A binder to the energy transducer TonB from an unclassified Rhodoferax faces a chemically mixed surface, where a strand runs beside a helix and charged side chains lie among hydrocarbon ones. The problem is to cover nonpolar surface without burying a charge that has no partner. The binder here is a nanobody of 117 residues, and numbering is sequential along each chain rather than by an antibody scheme.

Target sequence: MSAKGTTLPSSQADYLSNPPPPYPPLSLRLNEQGKVVVRVLIGKDGLALDGNIAQSSGFDRLDRAALKAVMAWRYVPGTVDGQARDMWFDVPVHFKPPR

Starting nanobody: QVQLQESGGGLVQPGGSLRLSCAASGFAVNDYSMRWYRQAPGEEREFVAFIIRGIDITNYADSVKGRFTISRDNGKNTLYLQMNSLKPEDTAVYFCVAILSPSNPSWGQGTQVTVSS

In silico complex, binder last:
């Protein structure tokens, strides 16, 4: 199979309405922040079918918040030769407190 | 040897409840992500619910959110689907699925749920 016919999933189409994860209140008080990368299996129907933390922020509370949000999001599925396929995709999530 | 056995299906009136069980052997239910799917006659299989390995993060199809709850009991090595406020459109064969690897899911044989007056 040719890699030319592959498109990746997306979480960013306007109609998807994917809210960012809520900042956990205790994390705000404790000044916990950072980047989480969630590795998610995007199904042909646009739903997340599996997920795990590919890159931890160093804070379990942030990691769990990111994973929960990303698992609830809706996606444009990836395709191979124009056909929707289940496909792994990495989703970065940033937790940066307001100043 | 990996096996999944669903049970708990049956006939129930609209508004009723059922709890489906999926007894696993050959692996521990906490070690793998687990799912429920359903298939109505003449339709493709539809995702219902998911629970992530090792932690209690879950996800649900919009059509069942708020009514169904996925859980597991590691002591009994069993996955559950609690189904409340059942509707005729929930009628389907329900399948338990273990994601043993990205390309090697293991499926049960299914249990029939029928919601009818």
């Amino acid at each position: 199979m040719s890699a030319k016919g592959t498109t990746l999933p997306s979480s960013q189409a306007d109609y998807l309405s994917n809210p960012p994860p809520p900042y956990p209140p205790l994390s705000l008080r404790l000044n916990e922040q950072g980047k989480v990368v969630v590795r998610v299996l995007i199904g042909k129907d646009g739903l997340a079918l599996d997920g795990n933390i590919a890159q931890s922020s160093g804070f379990d509370r942030l990691d769990r918040a990111a994973l929960k949000a990303v698992m609830a999001w809706r996606y444009v599925p990836g395709t191979v030769d124009g056909q929707a396929r289940d496909m792994w995709f990495d989703v970065p999530v940033h937790f940066k407190p307001p100043r | 040897q990996v096996q999944l056995q669903e049970s708990g299906g049956g006939l129930v009136q609209p508004g009723g409840s059922l709890r489906l069980s999926c007894a696993a052997s050959g692996f521990a239910v906490n070690d793998y992500s687990m799912r429920w799917y359903r298939q109505a006659p003449g339709e493709e299989r539809e995702f219902v619910a998911f629970i992530i390995r090792g932690i209690d993060i879950t996800n649900y199809a919009d059509s069942v959110k708020g009514r169904f709850t996925i859980s597991r009991d590691n002591g009994k090595n069993t996955l559950y689907l609690q189904m409340n406020s059942l509707k005729p459109e929930d009628t389907a064969v329900y399948f338990c699925v273990a994601i043993l690897s990205p390309s090697n899911p293991s499926w049960g044989q299914g249990t029939q749920v029928t919601v009818s007056s």

All structures and binding effects described here are computed, not measured. Each round modifies the best design so far, the incumbent, and is judged against it.

## Round 1: position 52

The predicted verdict on p.Ile52Leu, in CDR2, is improved binding. The starting nanobody has no reliable modelled placement, whereas the variant docks with Leu52 against target Gly51 and Leu67. Since the side chains are isomers, shape is the likely cause: leucine branches farther from the backbone and may fit better between strand and helix. This variant becomes the incumbent.

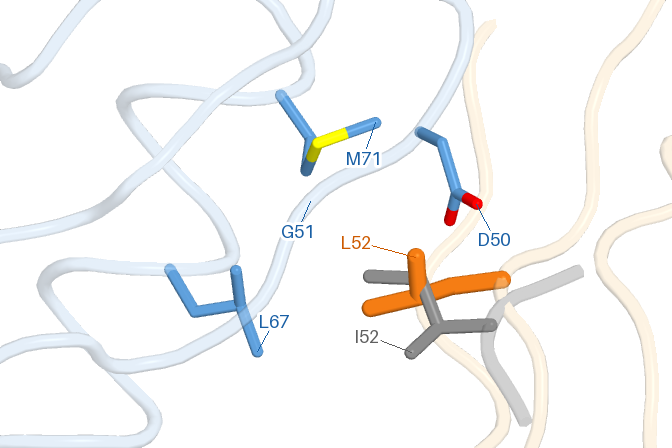
Close-up of p.Ile52Leu, with the old side chain gray, the new one orange and target Asp50, Gly51, Leu67 and Met71 blue. The close-ups each come from a single predicted structure, whose polar contacts are dashed; the discussion ignores those that don't recur across predictions.

## Round 2: position 57

For p.Ile57Phe, in CDR2, the computed binding verdict is worsened. Ile57 rests on target Leu67, Lys68 and Met71. The ring keeps the latter two but trades Leu67 for Ala72, and binder Leu52 loses target Gly51. The larger side chain probably disturbs its neighbor's fit, and Ile57 stays.

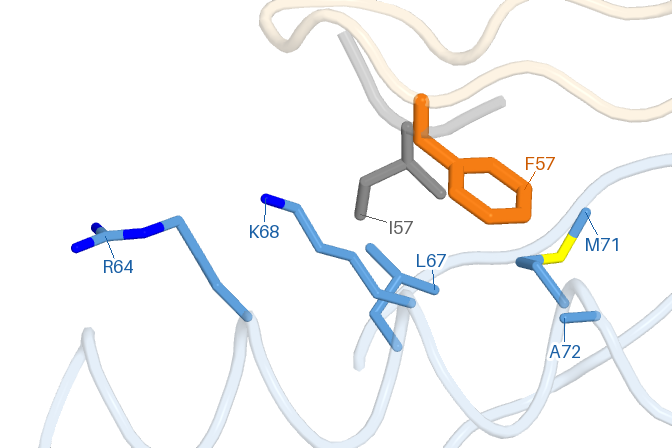
The p.Ile57Phe replacement with target Leu67, Lys68, Met71 and Ala72.

## Round 3: position 55

The predicted effect of p.Ile55Leu, also in CDR2, is essentially null. Ile55 only grazes target Leu67, while leucine leans on target Arg64. This contact seems too peripheral to matter much, and the incumbent stands.

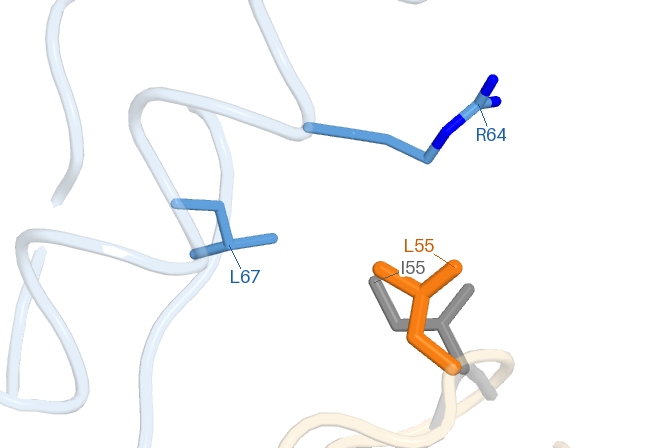
The p.Ile55Leu replacement with target Arg64 and Leu67.

## Round 4: positions 50, 55 and 56

In terms of predicted binding, combining p.Phe50Tyr, p.Ile55Val and p.Asp56Gly is a long step backward. In the incumbent, Phe50 covers target Leu49, Asp50 and Met71, Ile55 is marginal, and Asp56 has no lasting partner. The variant cannot be placed reliably and is dropped. A buried tyrosine hydroxyl or a loosened CDR2 could be responsible, but the replacements cannot be separated.

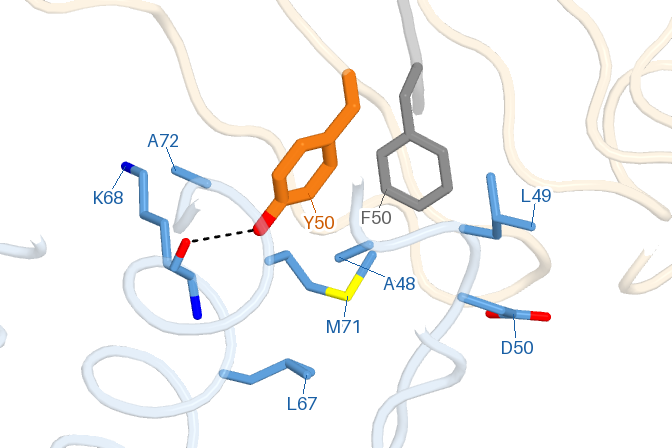
The p.Phe50Tyr replacement with target residues including Leu49, Asp50 and Met71.

## Round 5: positions 35, 53 and 55

Here p.Arg35Thr, p.Arg53Asn and p.Ile55Asp together lower predicted binding sharply, leaving no dependable pose. In the incumbent, Arg35 of CDR1 hydrogen-bonds to the backbone of target Ala48 and lies against Leu49, while Arg53 of CDR2 forms a salt bridge with target Asp50. Removing both positive charges and adding an acid near target Leu67 offers several possible causes. None of the replacements is kept.

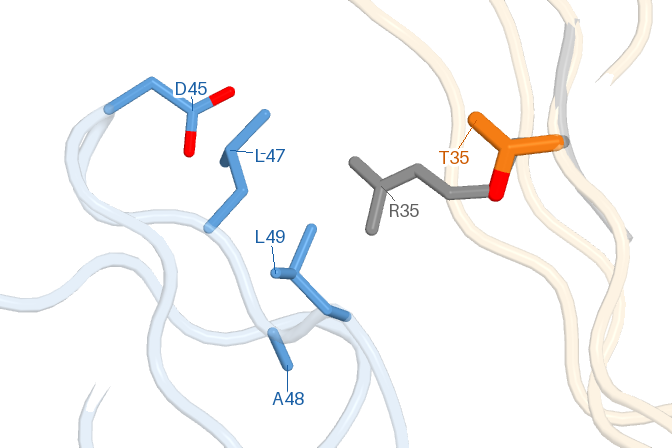
The p.Arg35Thr replacement, overlaid on the earlier pose, with target Leu47, Ala48 and Leu49.

## Round 6: position 57

The computed verdict on p.Ile57Glu is greatly reduced binding. The packing of isoleucine on target Leu67, Lys68 and Met71 gives way to no convincing arrangement. Although Lys68 might seem to invite an acid, this spot probably presents mostly hydrocarbon, against which a carboxylate is costly to bury. Ile57 remains.

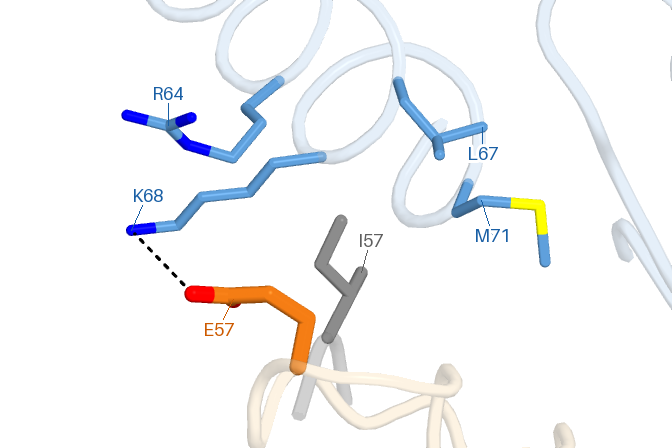
The p.Ile57Glu replacement with target Arg64, Leu67, Lys68 and Met71.

## Round 7: positions 33, 52 and 53

For p.Ser33Leu, p.Leu52Ile and p.Arg53Ser together, predicted binding is much worsened, and docking becomes uncertain. The set removes both the hydrogen bond from Ser33 of CDR1 and the salt bridge from Arg53 to target Asp50. It also reverses the gain of round 1, so the loss cannot be assigned to the polar contacts alone. The incumbent holds.

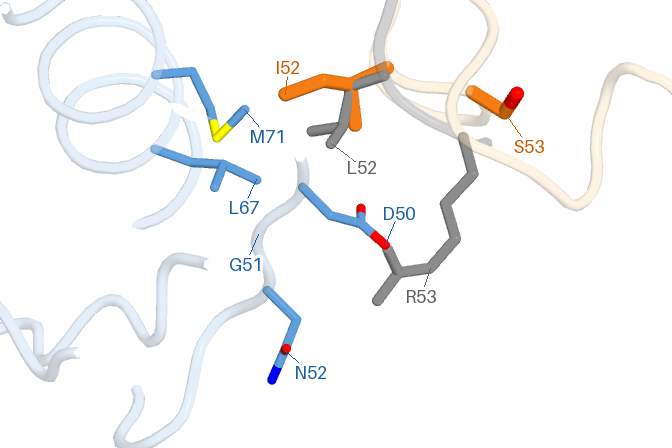
The p.Leu52Ile and p.Arg53Ser replacements, overlaid on the earlier pose, with target Asp50, Gly51 and Leu67.

## Round 8: position 35

The modelled effect of p.Arg35Ile on binding is about neutral. Isoleucine gives up the hydrogen bond to target Ala48 and just brushes Leu49. Binder Asn59 loses a hydrogen bond to the backbone of target Met71, and binder Asp62 its salt bridge with target Arg74. In apparent compensation, Ser33 bonds to the backbone of target Leu49, while Leu52 and Arg53 settle against target Asp50. With no net gain, Arg35 stays.

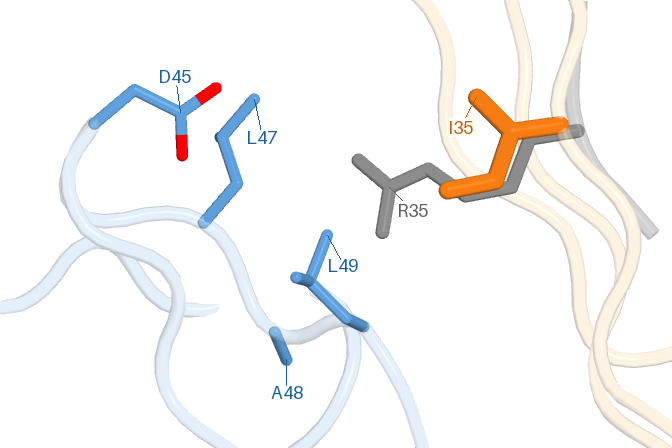
The p.Arg35Ile replacement with target Leu47, Ala48 and Leu49.

## Round 9: positions 53, 55 and 103

In terms of predicted binding, p.Arg53Lys with p.Ile55Leu and p.Ser103Gly is an improvement over the incumbent. Lys53 preserves the salt bridge and also lies against target Asp50, while Leu55 skims target Arg64 and Leu67. In CDR3, where Ser103 had no stable partner, the Gly103 backbone hydrogen-bonds to target Asp86. Binder Phe50, Asp62 and Pro102 lose contact with target Leu49, Arg74 and Trp88, respectively.

Leu55 alone was neutral, which points toward the lysine or glycine without isolating either. All three are carried forward.

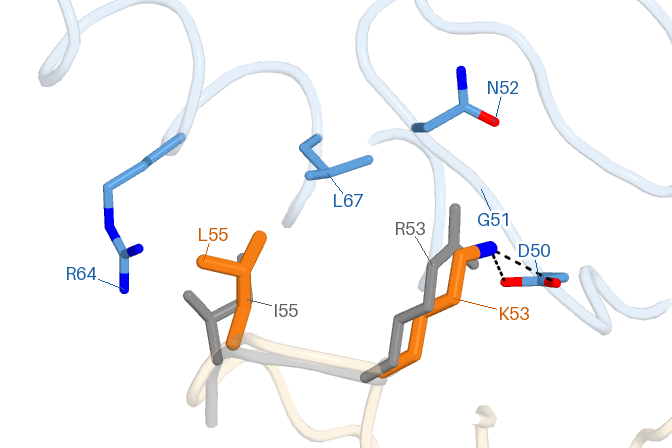
The p.Arg53Lys and p.Ile55Leu replacements with target Asp50, Arg64 and Leu67.

## Round 10: position 53

Here p.Lys53Asn lowers predicted binding substantially. Short and neutral, asparagine keeps neither the salt bridge nor the packing with target Asp50. The nanobody shifts: framework Phe47 meets target Leu49, but Arg35, Asn59 and Pro102 lose target Ala48, Ala72 and Leu41, respectively. A long, positive side chain appears to anchor the pose, and Lys53 is retained.

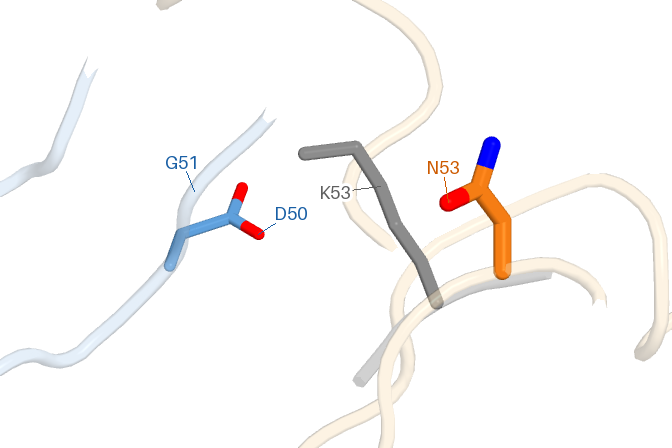
The p.Lys53Asn replacement with target Asp50 and Gly51.

## Round 11: position 33

The predicted verdict on p.Ser33Ala is reduced binding. Alanine still touches target Asp50 but lacks the hydroxyl that hydrogen-bonds to it, and binder Leu52 slips off target Gly51. The carboxylate seems to need a polar partner here, so Ser33 stays.

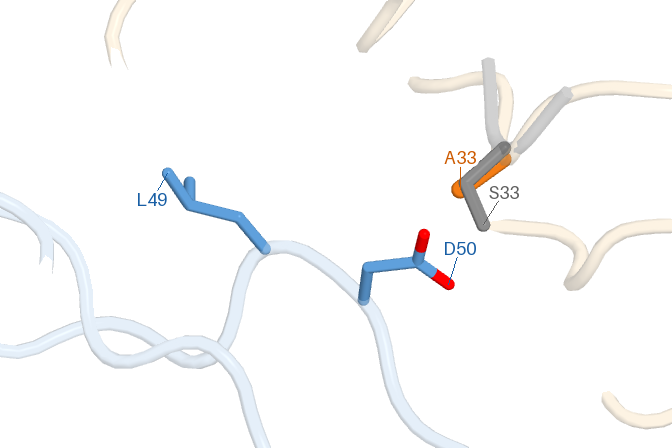
The p.Ser33Ala replacement with target Leu49 and Asp50.

## Round 12: position 52

For p.Leu52Asn, the computed binding verdict is far worse. Leu52 in the incumbent contacts target Asp50, Gly51, Leu67 and Met71, whereas the asparagine variant finds no trustworthy pose and is discarded. The amide resembles leucine in outline, so together with round 1 this suggests that both shape and nonpolar character matter.

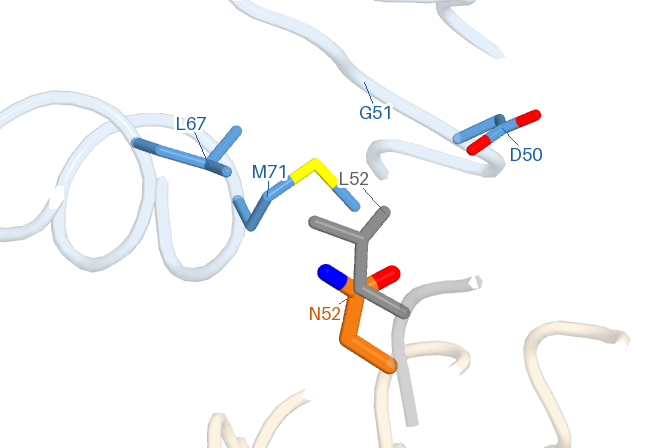
The p.Leu52Asn replacement with target Asp50, Gly51, Leu67 and Met71.

## Round 13: position 59

The predicted effect of p.Asn59Phe, in CDR2, is strongly unfavorable. Asn59 sits against target Ala72 on the helix, and with phenylalanine the complex is no longer well defined. There may be too little room for a ring, and the incumbent is unchanged.

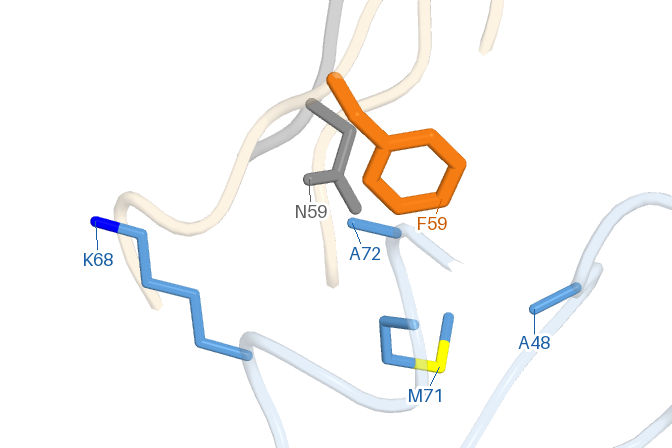
The p.Asn59Phe replacement with target Lys68, Met71 and Ala72.

## Round 14: positions 52, 53 and 57

In terms of computed binding, p.Leu52Gln with p.Lys53Tyr and p.Ile57Ala falls far behind the incumbent. The set puts an amide beside target Leu67 and Met71, removes the charge facing Asp50, and shortens the side chain covering Leu67 and Lys68. No reliable pose remains, any of these could contribute, and none is adopted.

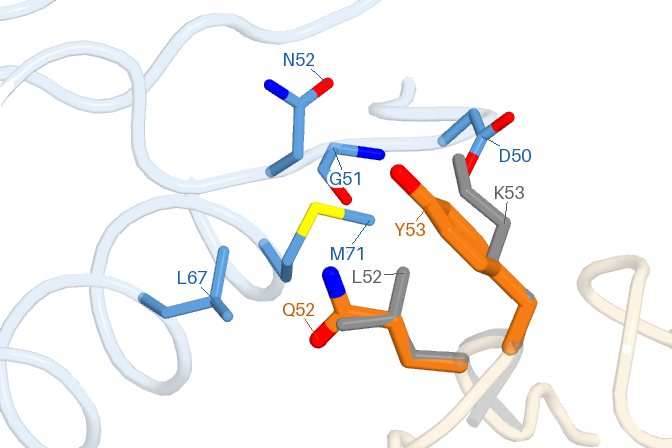
The p.Leu52Gln and p.Lys53Tyr replacements, overlaid on the earlier pose, with target Asp50, Leu67 and Met71.

## Round 15: position 59

Here p.Asn59Trp lowers predicted binding severely. As with phenylalanine, a defined contact with target Ala72 gives way to uncertain docking. Crowding would explain both results, although lost polarity would too. Asn59 remains.

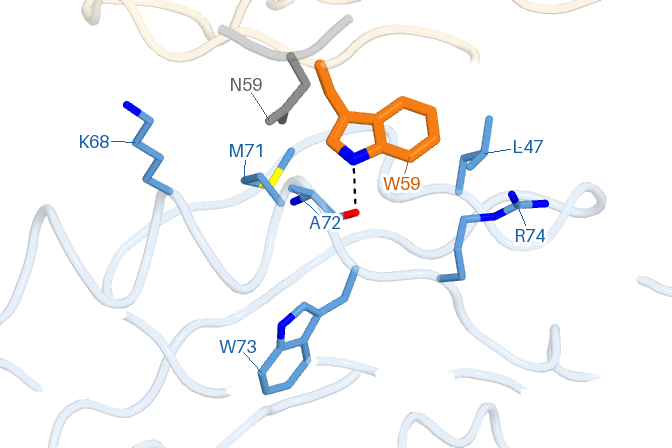
The p.Asn59Trp replacement with target Met71, Ala72, Trp73 and Arg74.

## Round 16: position 101

The predicted verdict on p.Ser101Gly, in CDR3, is improved binding. Ser101 has no persistent contact, and glycine only lightly approaches target Leu41 and Asp86, but neighboring Pro102 now rests on target Asp86. The benefit is probably indirect, with glycine permitting a better loop conformation. The replacement is kept.

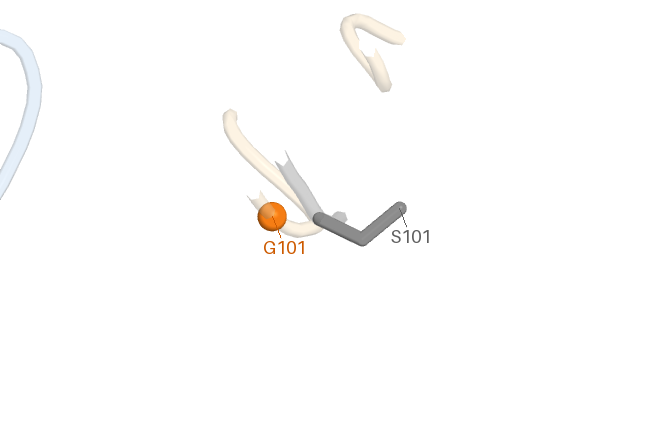
The p.Ser101Gly replacement, with no target residue near enough to be drawn.

## The resulting interface

The best design carries p.Ile52Leu, p.Arg53Lys, p.Ile55Leu, p.Ser101Gly and p.Ser103Gly. It is predicted to bind far better than the starting nanobody, although its modelled interface is only moderately certain.

Final nanobody: QVQLQESGGGLVQPGGSLRLSCAASGFAVNDYSMRWYRQAPGEEREFVAFILKGLDITNYADSVKGRFTISRDNGKNTLYLQMNSLKPEDTAVYFCVAILGPGNPSWGQGTQVTVSS

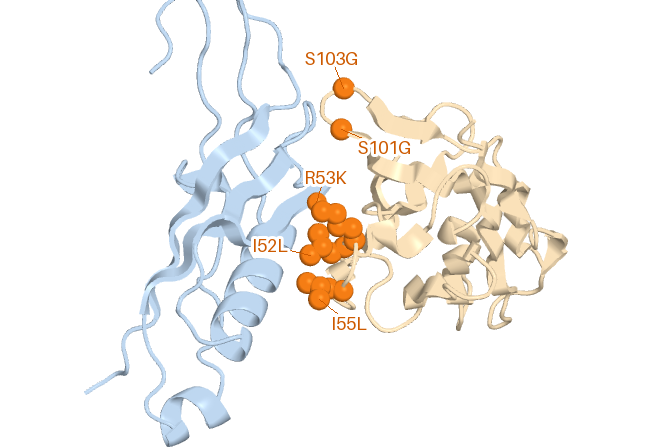
The final complex, with the target pale blue, the binder pale orange and side chains differing from the start as orange spheres.

The predictions favor nonpolar CDR2 side chains on the target helix: Leu52 against Leu67, Met71 and the strand's Gly51, Ile57 against Leu67 and Lys68, and Phe50 against Met71. Target Asp50 is best served by a hydroxyl at binder position 33 and a long, positive side chain at 53. In CDR3, glycines flanking Pro102 suit the surface around target Leu41 and Asp86. Binder positions 35 and 55 show some tolerance, while the contacts of binder Phe47, Thr58 and Ile99 remain untested by replacement.

The same predictions argue against isoleucine or a polar amide at binder position 52, an acid or ring at 57, aromatic bulk at 59, and the removal of either polar partner of target Asp50.